# Antibody variants at the surface of HicB

Target, the bacterial pilus assembly protein HicB (possibly a single domain): MKDSARYLKIVEWSEDDQCFIGQCPGLIGPCCHGDDETQVYAELCQIVEEWLDILKRDQQPLPPPLRTGICRQNSARP

Starting antibody Fv: VH: QVQLVQSGAEVKKPGASVKVSCKAFGYTFTDGAIHWVRQAPGQGLEWVGWIDPEKGETRYAQKFQGRVTMTRDTSISTAYMELSRLRSDDTAVYYCARPETGSWVLIASWGQGTMVTVSS VL: DIQMTQSPSSVSASVGDRVTIACQASQYIDNELNWYQQRPGKAPQLLIYAYDLLRSGVPSRFSGSGSGTDFTLTINSLQPEDFATYYCQQSSSRSSTFGGGTKLEIK

The predicted pose of the binder on its target:
Amino acid sequence: MKDSARYLKIVEWSEDDQCFIGQCPGLIGPCCHGDDETQVYAELCQIVEEWLDILKRDQQPLPPPLRTGICRQNSARP
Amino acid sequence: QVQLVQSGAEVKKPGASVKVSCKAFGYTFTDGAIHWVRQAPGQGLEWVGWIDPEKGETRYAQKFQGRVTMTRDTSISTAYMELSRLRSDDTAVYYCARPETGSWVLIASWGQGTMVTVSS
Amino acid sequence: DIQMTQSPSSVSASVGDRVTIACQASQYIDNELNWYQQRPGKAPQLLIYAYDLLRSGVPSRFSGSGSGTDFTLTINSLQPEDFATYYCQQSSSRSSTFGGGTKLEIK
């Protein structure tokens, strides 16, 4: 399993931008967009992998993966 | 090694257009946006816009809407920026730049710059 | 467009001094803030990315800090080669914006 797979990735519709926006909270903020949700997620996966490679090259500590740990009926927000 | 090589200096009259080219070497041209940034003499950096070389999609800073057109030719790994209806305050060095190793947000590789002088 | 307000516009300092440069975004930008150094006649060079991560090869006397909208670049023990102009930059997949720059002059 690639290290990039351990990080929570979010793709969501942005009313302001009229497109989907991809980000990886705690690692890299909004970094890709598009009108095809699935393609944005695929691009986000690739970007996260490349970002981790940059961090390793620069000998940066990798942030711990962010884990929400909630099921569908318990995905409430504060 | 990533390298961006830009076209040579241009001297233009007000009202003309200029097209600057930016040829990419050492990476897959379609892996990441090409940004354009300008700098007037003695002034700061000003983002002009970007082009997605794979899709051809563009985004321009509001200041340049209607005057700038960014294009690319993937067969020769080259991006272009065309600025029309030139004014004297468009005199600047124009840089192309790309994200490092496919990252969209981390601009780390810059071309050498192209001086565009707009004068009567 | 997100506005980036950078201060001061210039600073004079001596070798060995500690210098701080501030950058404020007009809205929340999370950690998508980079710092660049530009020597006269040269293209900008990336120093710090993700607000506080030093690029490989950048001396440890450079550091970044901040969060949300307020960010700081600090140079400890200023060296003669640090004479340059410094820019903050917010970046995203939709747009980018640079601060106005801070010219650092060595006394």

The site comprised a helix spanning E43 to D58, strand residues C19, I21 and C31 to H33, and loops bearing D17, L27 to P30 and Q60. Antibody residues are prefixed HC (heavy chain) or LC (light chain), and unprefixed residues belong to the target. Numbering is sequential along each chain. All structures and binding effects were computed rather than measured and, however plausible, remain predictions.

Each mutant was built on and compared with the reference, the best design up to that point.

## CDR-H3 and the polar side of the helix

HC E100W was predicted to be deleterious. The CDR-H3 glutamate had formed a salt bridge with R57, whereas the tryptophan could not be placed reliably. Loss of the charge pair was a plausible cause, and the starting design remained the reference.

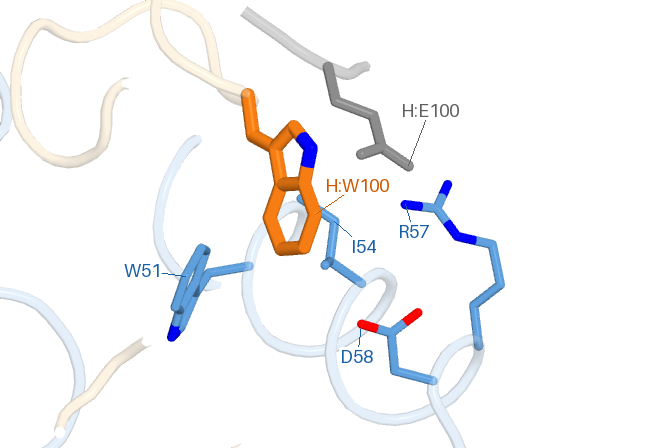
HC E100W near W51, I54, R57 and D58, with the old side chain gray, the new one orange and target residues blue. Here and below, any dashes link polar atoms that lie close in one sampled model; the text counts only contacts that most of the models share.

HC G102T with LC L54S was strongly favored by the calculation. Glycine had only grazed I47 and E50; threonine hydrogen-bonded to Q46 and E50, rested against E50 and also engaged it through the backbone. In CDR-L2, serine preserved leucine's backbone hydrogen bond to Q60. A small hydroxyl side chain seemed well suited to this polar stretch of helix, although neither edit was tested alone. Both were carried forward.

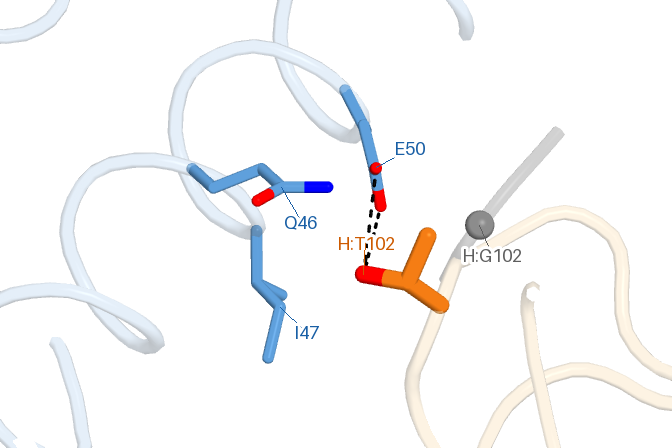
HC G102T beside Q46, I47 and E50.

## The H33 strand and the hydrophobic side of the helix

The calculation disfavored the CDR-H2 pair HC W50Y and HC R59Y. HC Y50 kept little of tryptophan's contact with H33, and HC Y59 traded arginine's salt bridge with D17 for packing and a hydrogen bond at H33. HC E57 meanwhile lost its hold on H33, so the new contacts may merely have displaced existing ones.

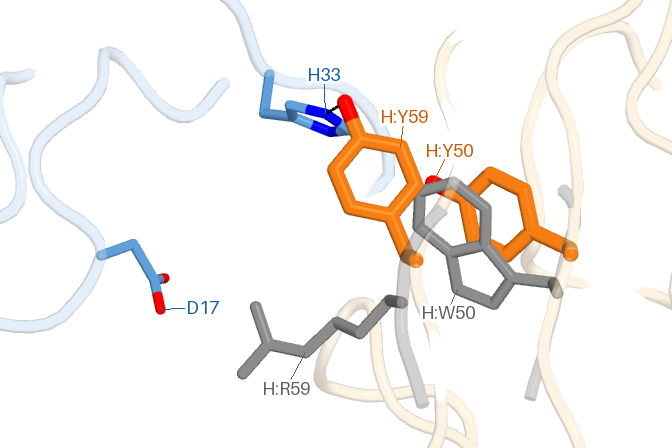
HC W50Y and HC R59Y with D17 and H33.

Combining HC L106D with LC Y49H was predicted to be strongly deleterious. The CDR-H3 leucine had lain against W51 and I54, but aspartate scarcely reached W51. The framework tyrosine had covered W51, I54, L55 and D58 and hydrogen-bonded to D58; histidine retained only W51. Uncovering this largely nonpolar patch and placing a charge beside it probably both contributed.

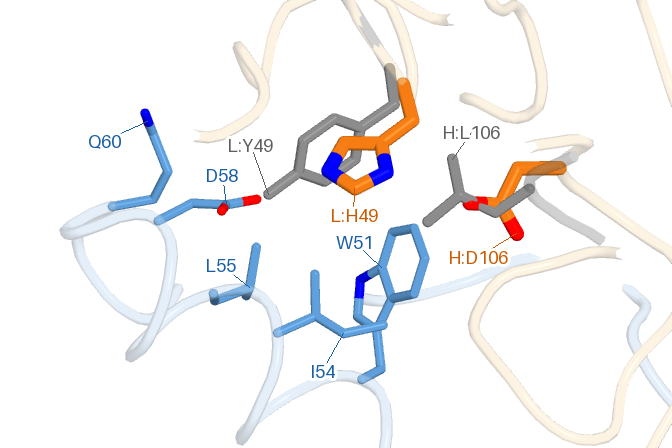
HC L106D and LC Y49H with W51, I54, L55, D58 and Q60.

HC W104L with HC L106I was strongly disfavored by the calculation. In the reference, the CDR-H3 tryptophan spanned P30 to H33 and the leucine met W51 and I54. The mutant's predicted arrangement was too uncertain for its contacts to explain the result.

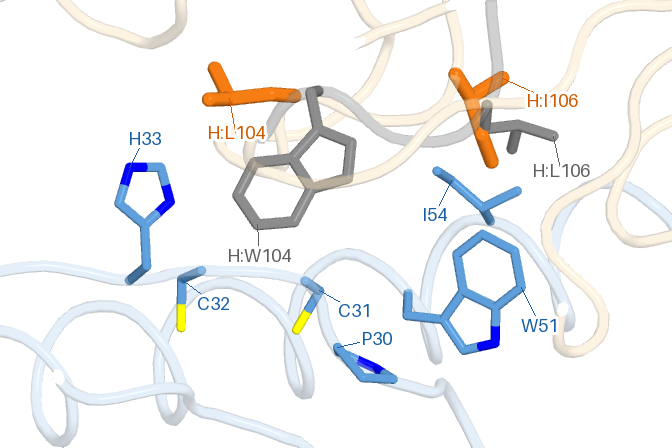
HC W104L and HC L106I with P30 to H33, W51 and I54.

A strongly deleterious effect was predicted for HC W104V alone. Valine only brushed C31, where tryptophan had covered the whole segment. The hydrogen bond from HC S103 to the C31 backbone and the salt bridge from HC R59 to D17 also disappeared. The position appeared to need the breadth of the indole ring as well as its hydrophobicity.

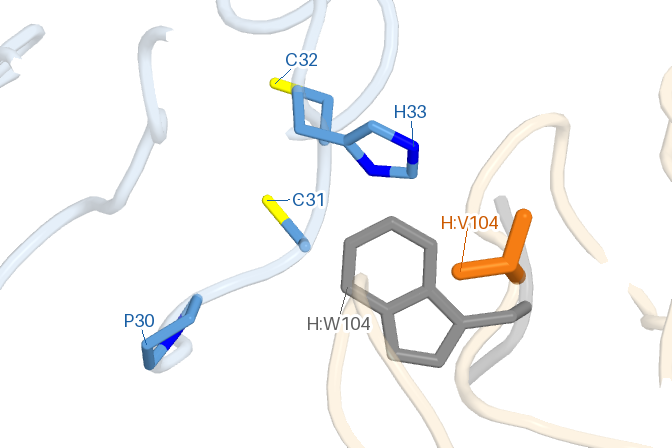
HC W104V beside P30, C31, C32 and H33.

HC W50L with LC L53R was predicted to be neutral and was not retained. HC L50 gave up the contact with H33, while the CDR-L2 arginine kept leucine's contact with Q60, reached L55 and hydrogen-bonded to the P61 backbone. Gains may have offset losses, or neither position mattered greatly.

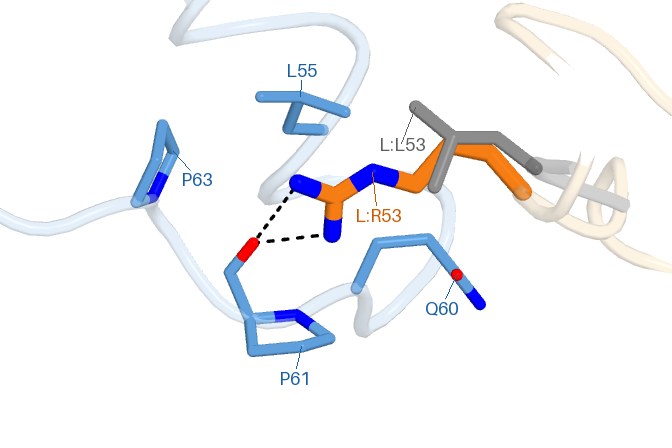
LC L53R with L55, Q60, P61 and P63.

The calculation favored HC A33Y, which entered the reference. The CDR-H1 alanine had made no stable target contact, and tyrosine touched H33 only lightly; elsewhere, HC T101 settled against E50. These modest changes did not fully explain the benefit, though the ring may have braced neighboring loops.

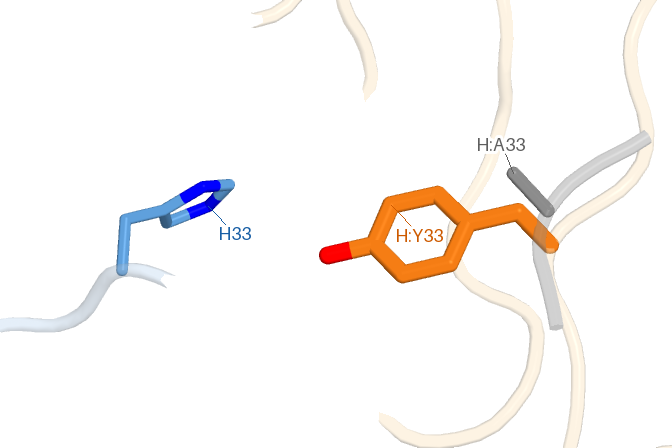
HC A33Y beside H33.

## Between strand and helix, and the surrounding rim

The CDR-H3 mutant carrying HC T101K and HC S103F was predicted to be strongly deleterious. Lysine kept threonine's contact with E50 and added I54. Serine had nestled against C31 and I47 and hydrogen-bonded to the C31 backbone, whereas phenylalanine lay along E43, Q46 and I47. HC W104 shifted from P30 and C32 toward I28 and W51, suggesting that the added bulk displaced the loop.

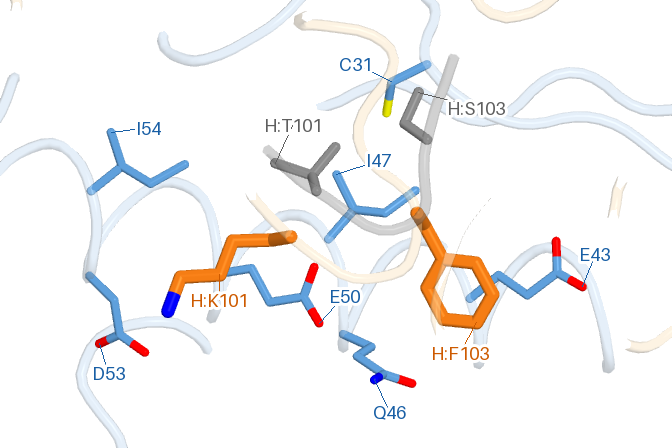
HC T101K and HC S103F with C31, E43, Q46, I47, E50 and I54.

LC A50F together with LC R94M was neutral in the calculation, leaving the reference unchanged. The CDR-L2 phenylalanine, like alanine, only skimmed W51. In CDR-L3, methionine lost the salt bridge to D17 but still lay against D17, I21 and H33, and added C19. HC Y33 gained hydrogen bonding to H33, which may have compensated.

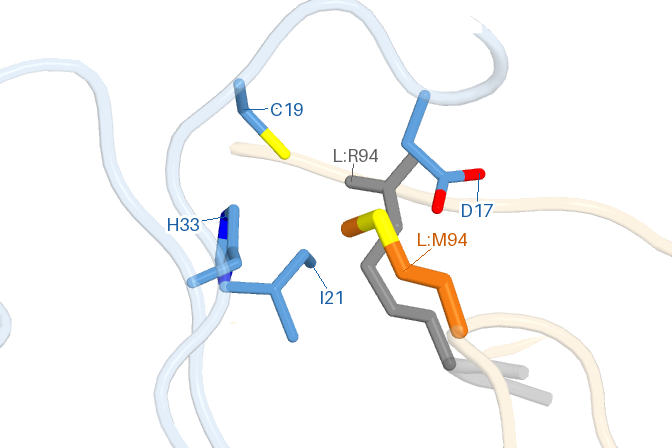
LC R94M with D17, C19, I21 and H33.

The calculation strongly disfavored HC S103L with LC E32L. HC L103 left C31 and contacted E43 and I47. In CDR-L1, leucine replaced glutamate's hydrogen bond to the G29 backbone with wider packing across I28 to P30. HC W104 also lost C32, so the extra nonpolar surface apparently came at the expense of fit.

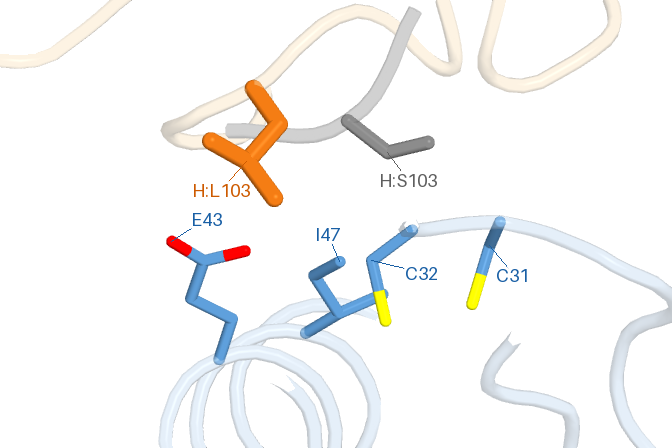
HC S103L beside C31, C32, E43 and I47.

HC E57L paired with LC Y49M was predicted to be deleterious. In CDR-H2, leucine lost glutamate's hydrogen bond and most of its contact with H33. Methionine still met I54 and D58, but lacked tyrosine's reach to W51 and L55 and its hydrogen bond to D58. Either loss could have been responsible.

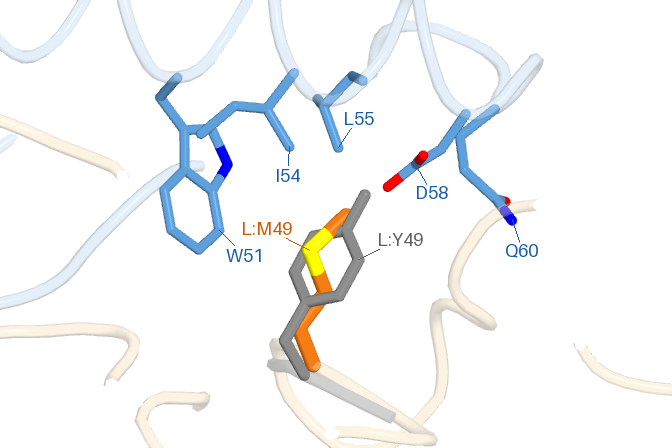
LC Y49M with W51, I54, L55, D58 and Q60.

For HC S103M with HC V105I, the prediction was neutral and the reference stood. Methionine gave up serine's hydrogen bond to the C31 backbone and lay against C32, H33 and E43. The CDR-H3 isoleucine kept valine's contact with C31 and added W51. Flexible methionine may have been easier to accommodate than leucine or phenylalanine, or the isoleucine may have masked a cost.

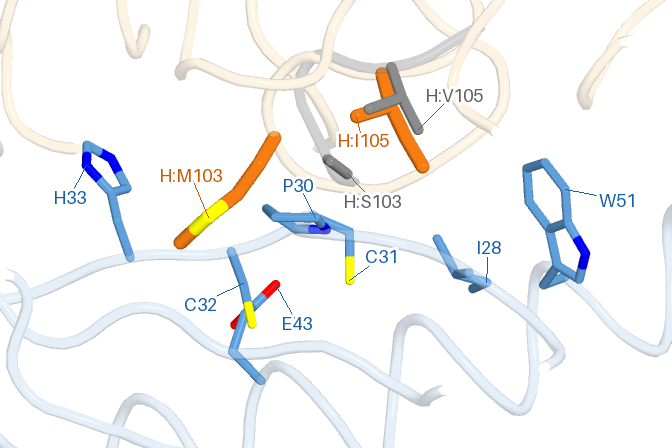
HC S103M and HC V105I with C31, C32, H33, E43 and W51.

LC N31K was neither favored nor disfavored by the calculation and was not kept. The CDR-L1 asparagine had made glancing contact with L27 and G29, and lysine made none that persisted, consistent with a peripheral position.

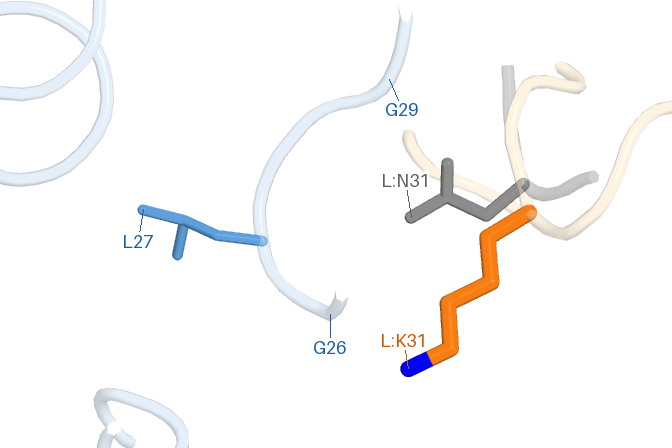
LC N31K near G26, L27 and G29.

HC S103L with LC S92F was predicted to be strongly deleterious. Leucine contacted C32 and I47 without serine's hydrogen bond to C31. The CDR-L3 phenylalanine made firmer contact with P30 than serine had, but LC R94 lost I21 and its salt bridge to D17. The similar outcomes of both HC S103L mutants implicated the leucine, although it was never isolated.

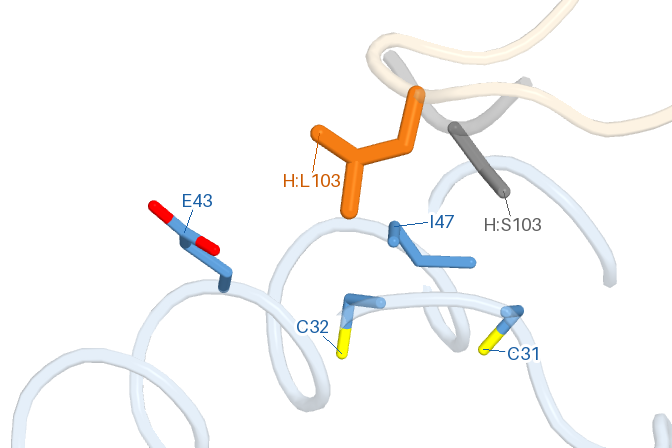
HC S103L with C31, C32, E43 and I47.

## Around W51

HC G32Y combined with HC V105I was predicted to be beneficial, and both edits were carried forward. Neither glycine nor tyrosine at this CDR-H1 position contacted the target consistently. Isoleucine rested on W51, where valine had met C31. Better hydrophobic packing or a stiffer CDR-H1 could have accounted for the gain, but the contributions were not separable.

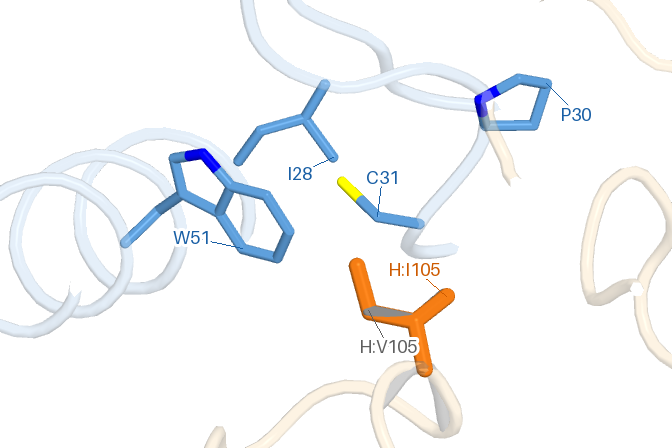
HC V105I with I28, P30, C31 and W51.

The calculation strongly disfavored HC E100L with LC Y49D. Leucine exchanged the salt bridge with R57 for contact with W51, while aspartate preserved only a trace of tyrosine's coverage of the helix. CDR-L2 also lost its contacts with Q60. Removing a paired charge and introducing one near nonpolar residues and D58 probably mismatched both parts of the helix.

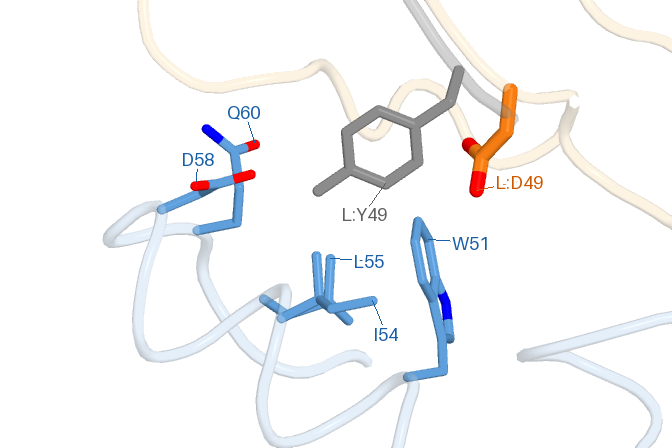
LC Y49D with W51, I54, L55, D58 and Q60.

## The interface as a whole

The best design carried HC G32Y, HC A33Y, HC G102T, HC V105I and LC L54S, and was strongly favored over the start by the calculation.

Its sequence: VH: QVQLVQSGAEVKKPGASVKVSCKAFGYTFTDYYIHWVRQAPGQGLEWVGWIDPEKGETRYAQKFQGRVTMTRDTSISTAYMELSRLRSDDTAVYYCARPETTSWILIASWGQGTMVTVSS VL: DIQMTQSPSSVSASVGDRVTIACQASQYIDNELNWYQQRPGKAPQLLIYAYDLSRSGVPSRFSGSGSGTDFTLTINSLQPEDFATYYCQQSSSRSSTFGGGTKLEIK

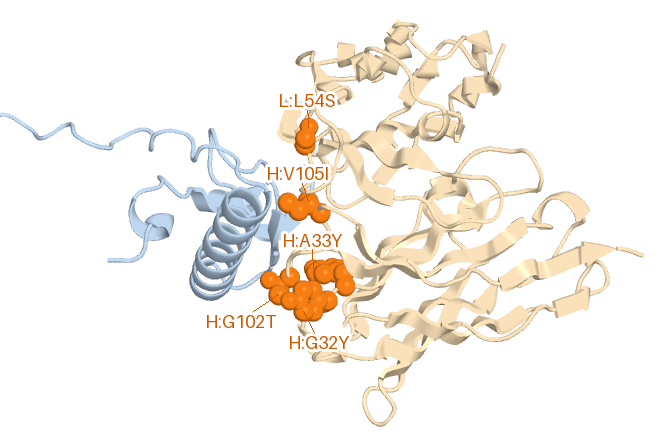
The final complex, with the target pale blue, the antibody pale orange and side chains that differ from the start as orange spheres.

The predictions favored an interface carried by CDR-H3 and LC Y49. The clearest preferences, each supported by a single edit, were a broad aromatic at HC 104 over the C31 to H33 strand and an acid at HC 100 opposite R57. Paired edits pointed to tyrosine at LC 49 across W51 to D58, aliphatic residues at HC 105 and HC 106 against W51, and small hydroxyl side chains at HC 102 and HC 103, facing E50 and the C31 backbone respectively. Tyrosine at HC 33 was favored despite little direct contact.

The predictions argued against shrinking HC W104, replacing LC Y49, making HC 100 nonpolar, placing aspartate beside W51, or putting leucine or phenylalanine at HC 103. LC 31, LC 50, LC 53 and LC 94 appeared more tolerant of the replacements tried.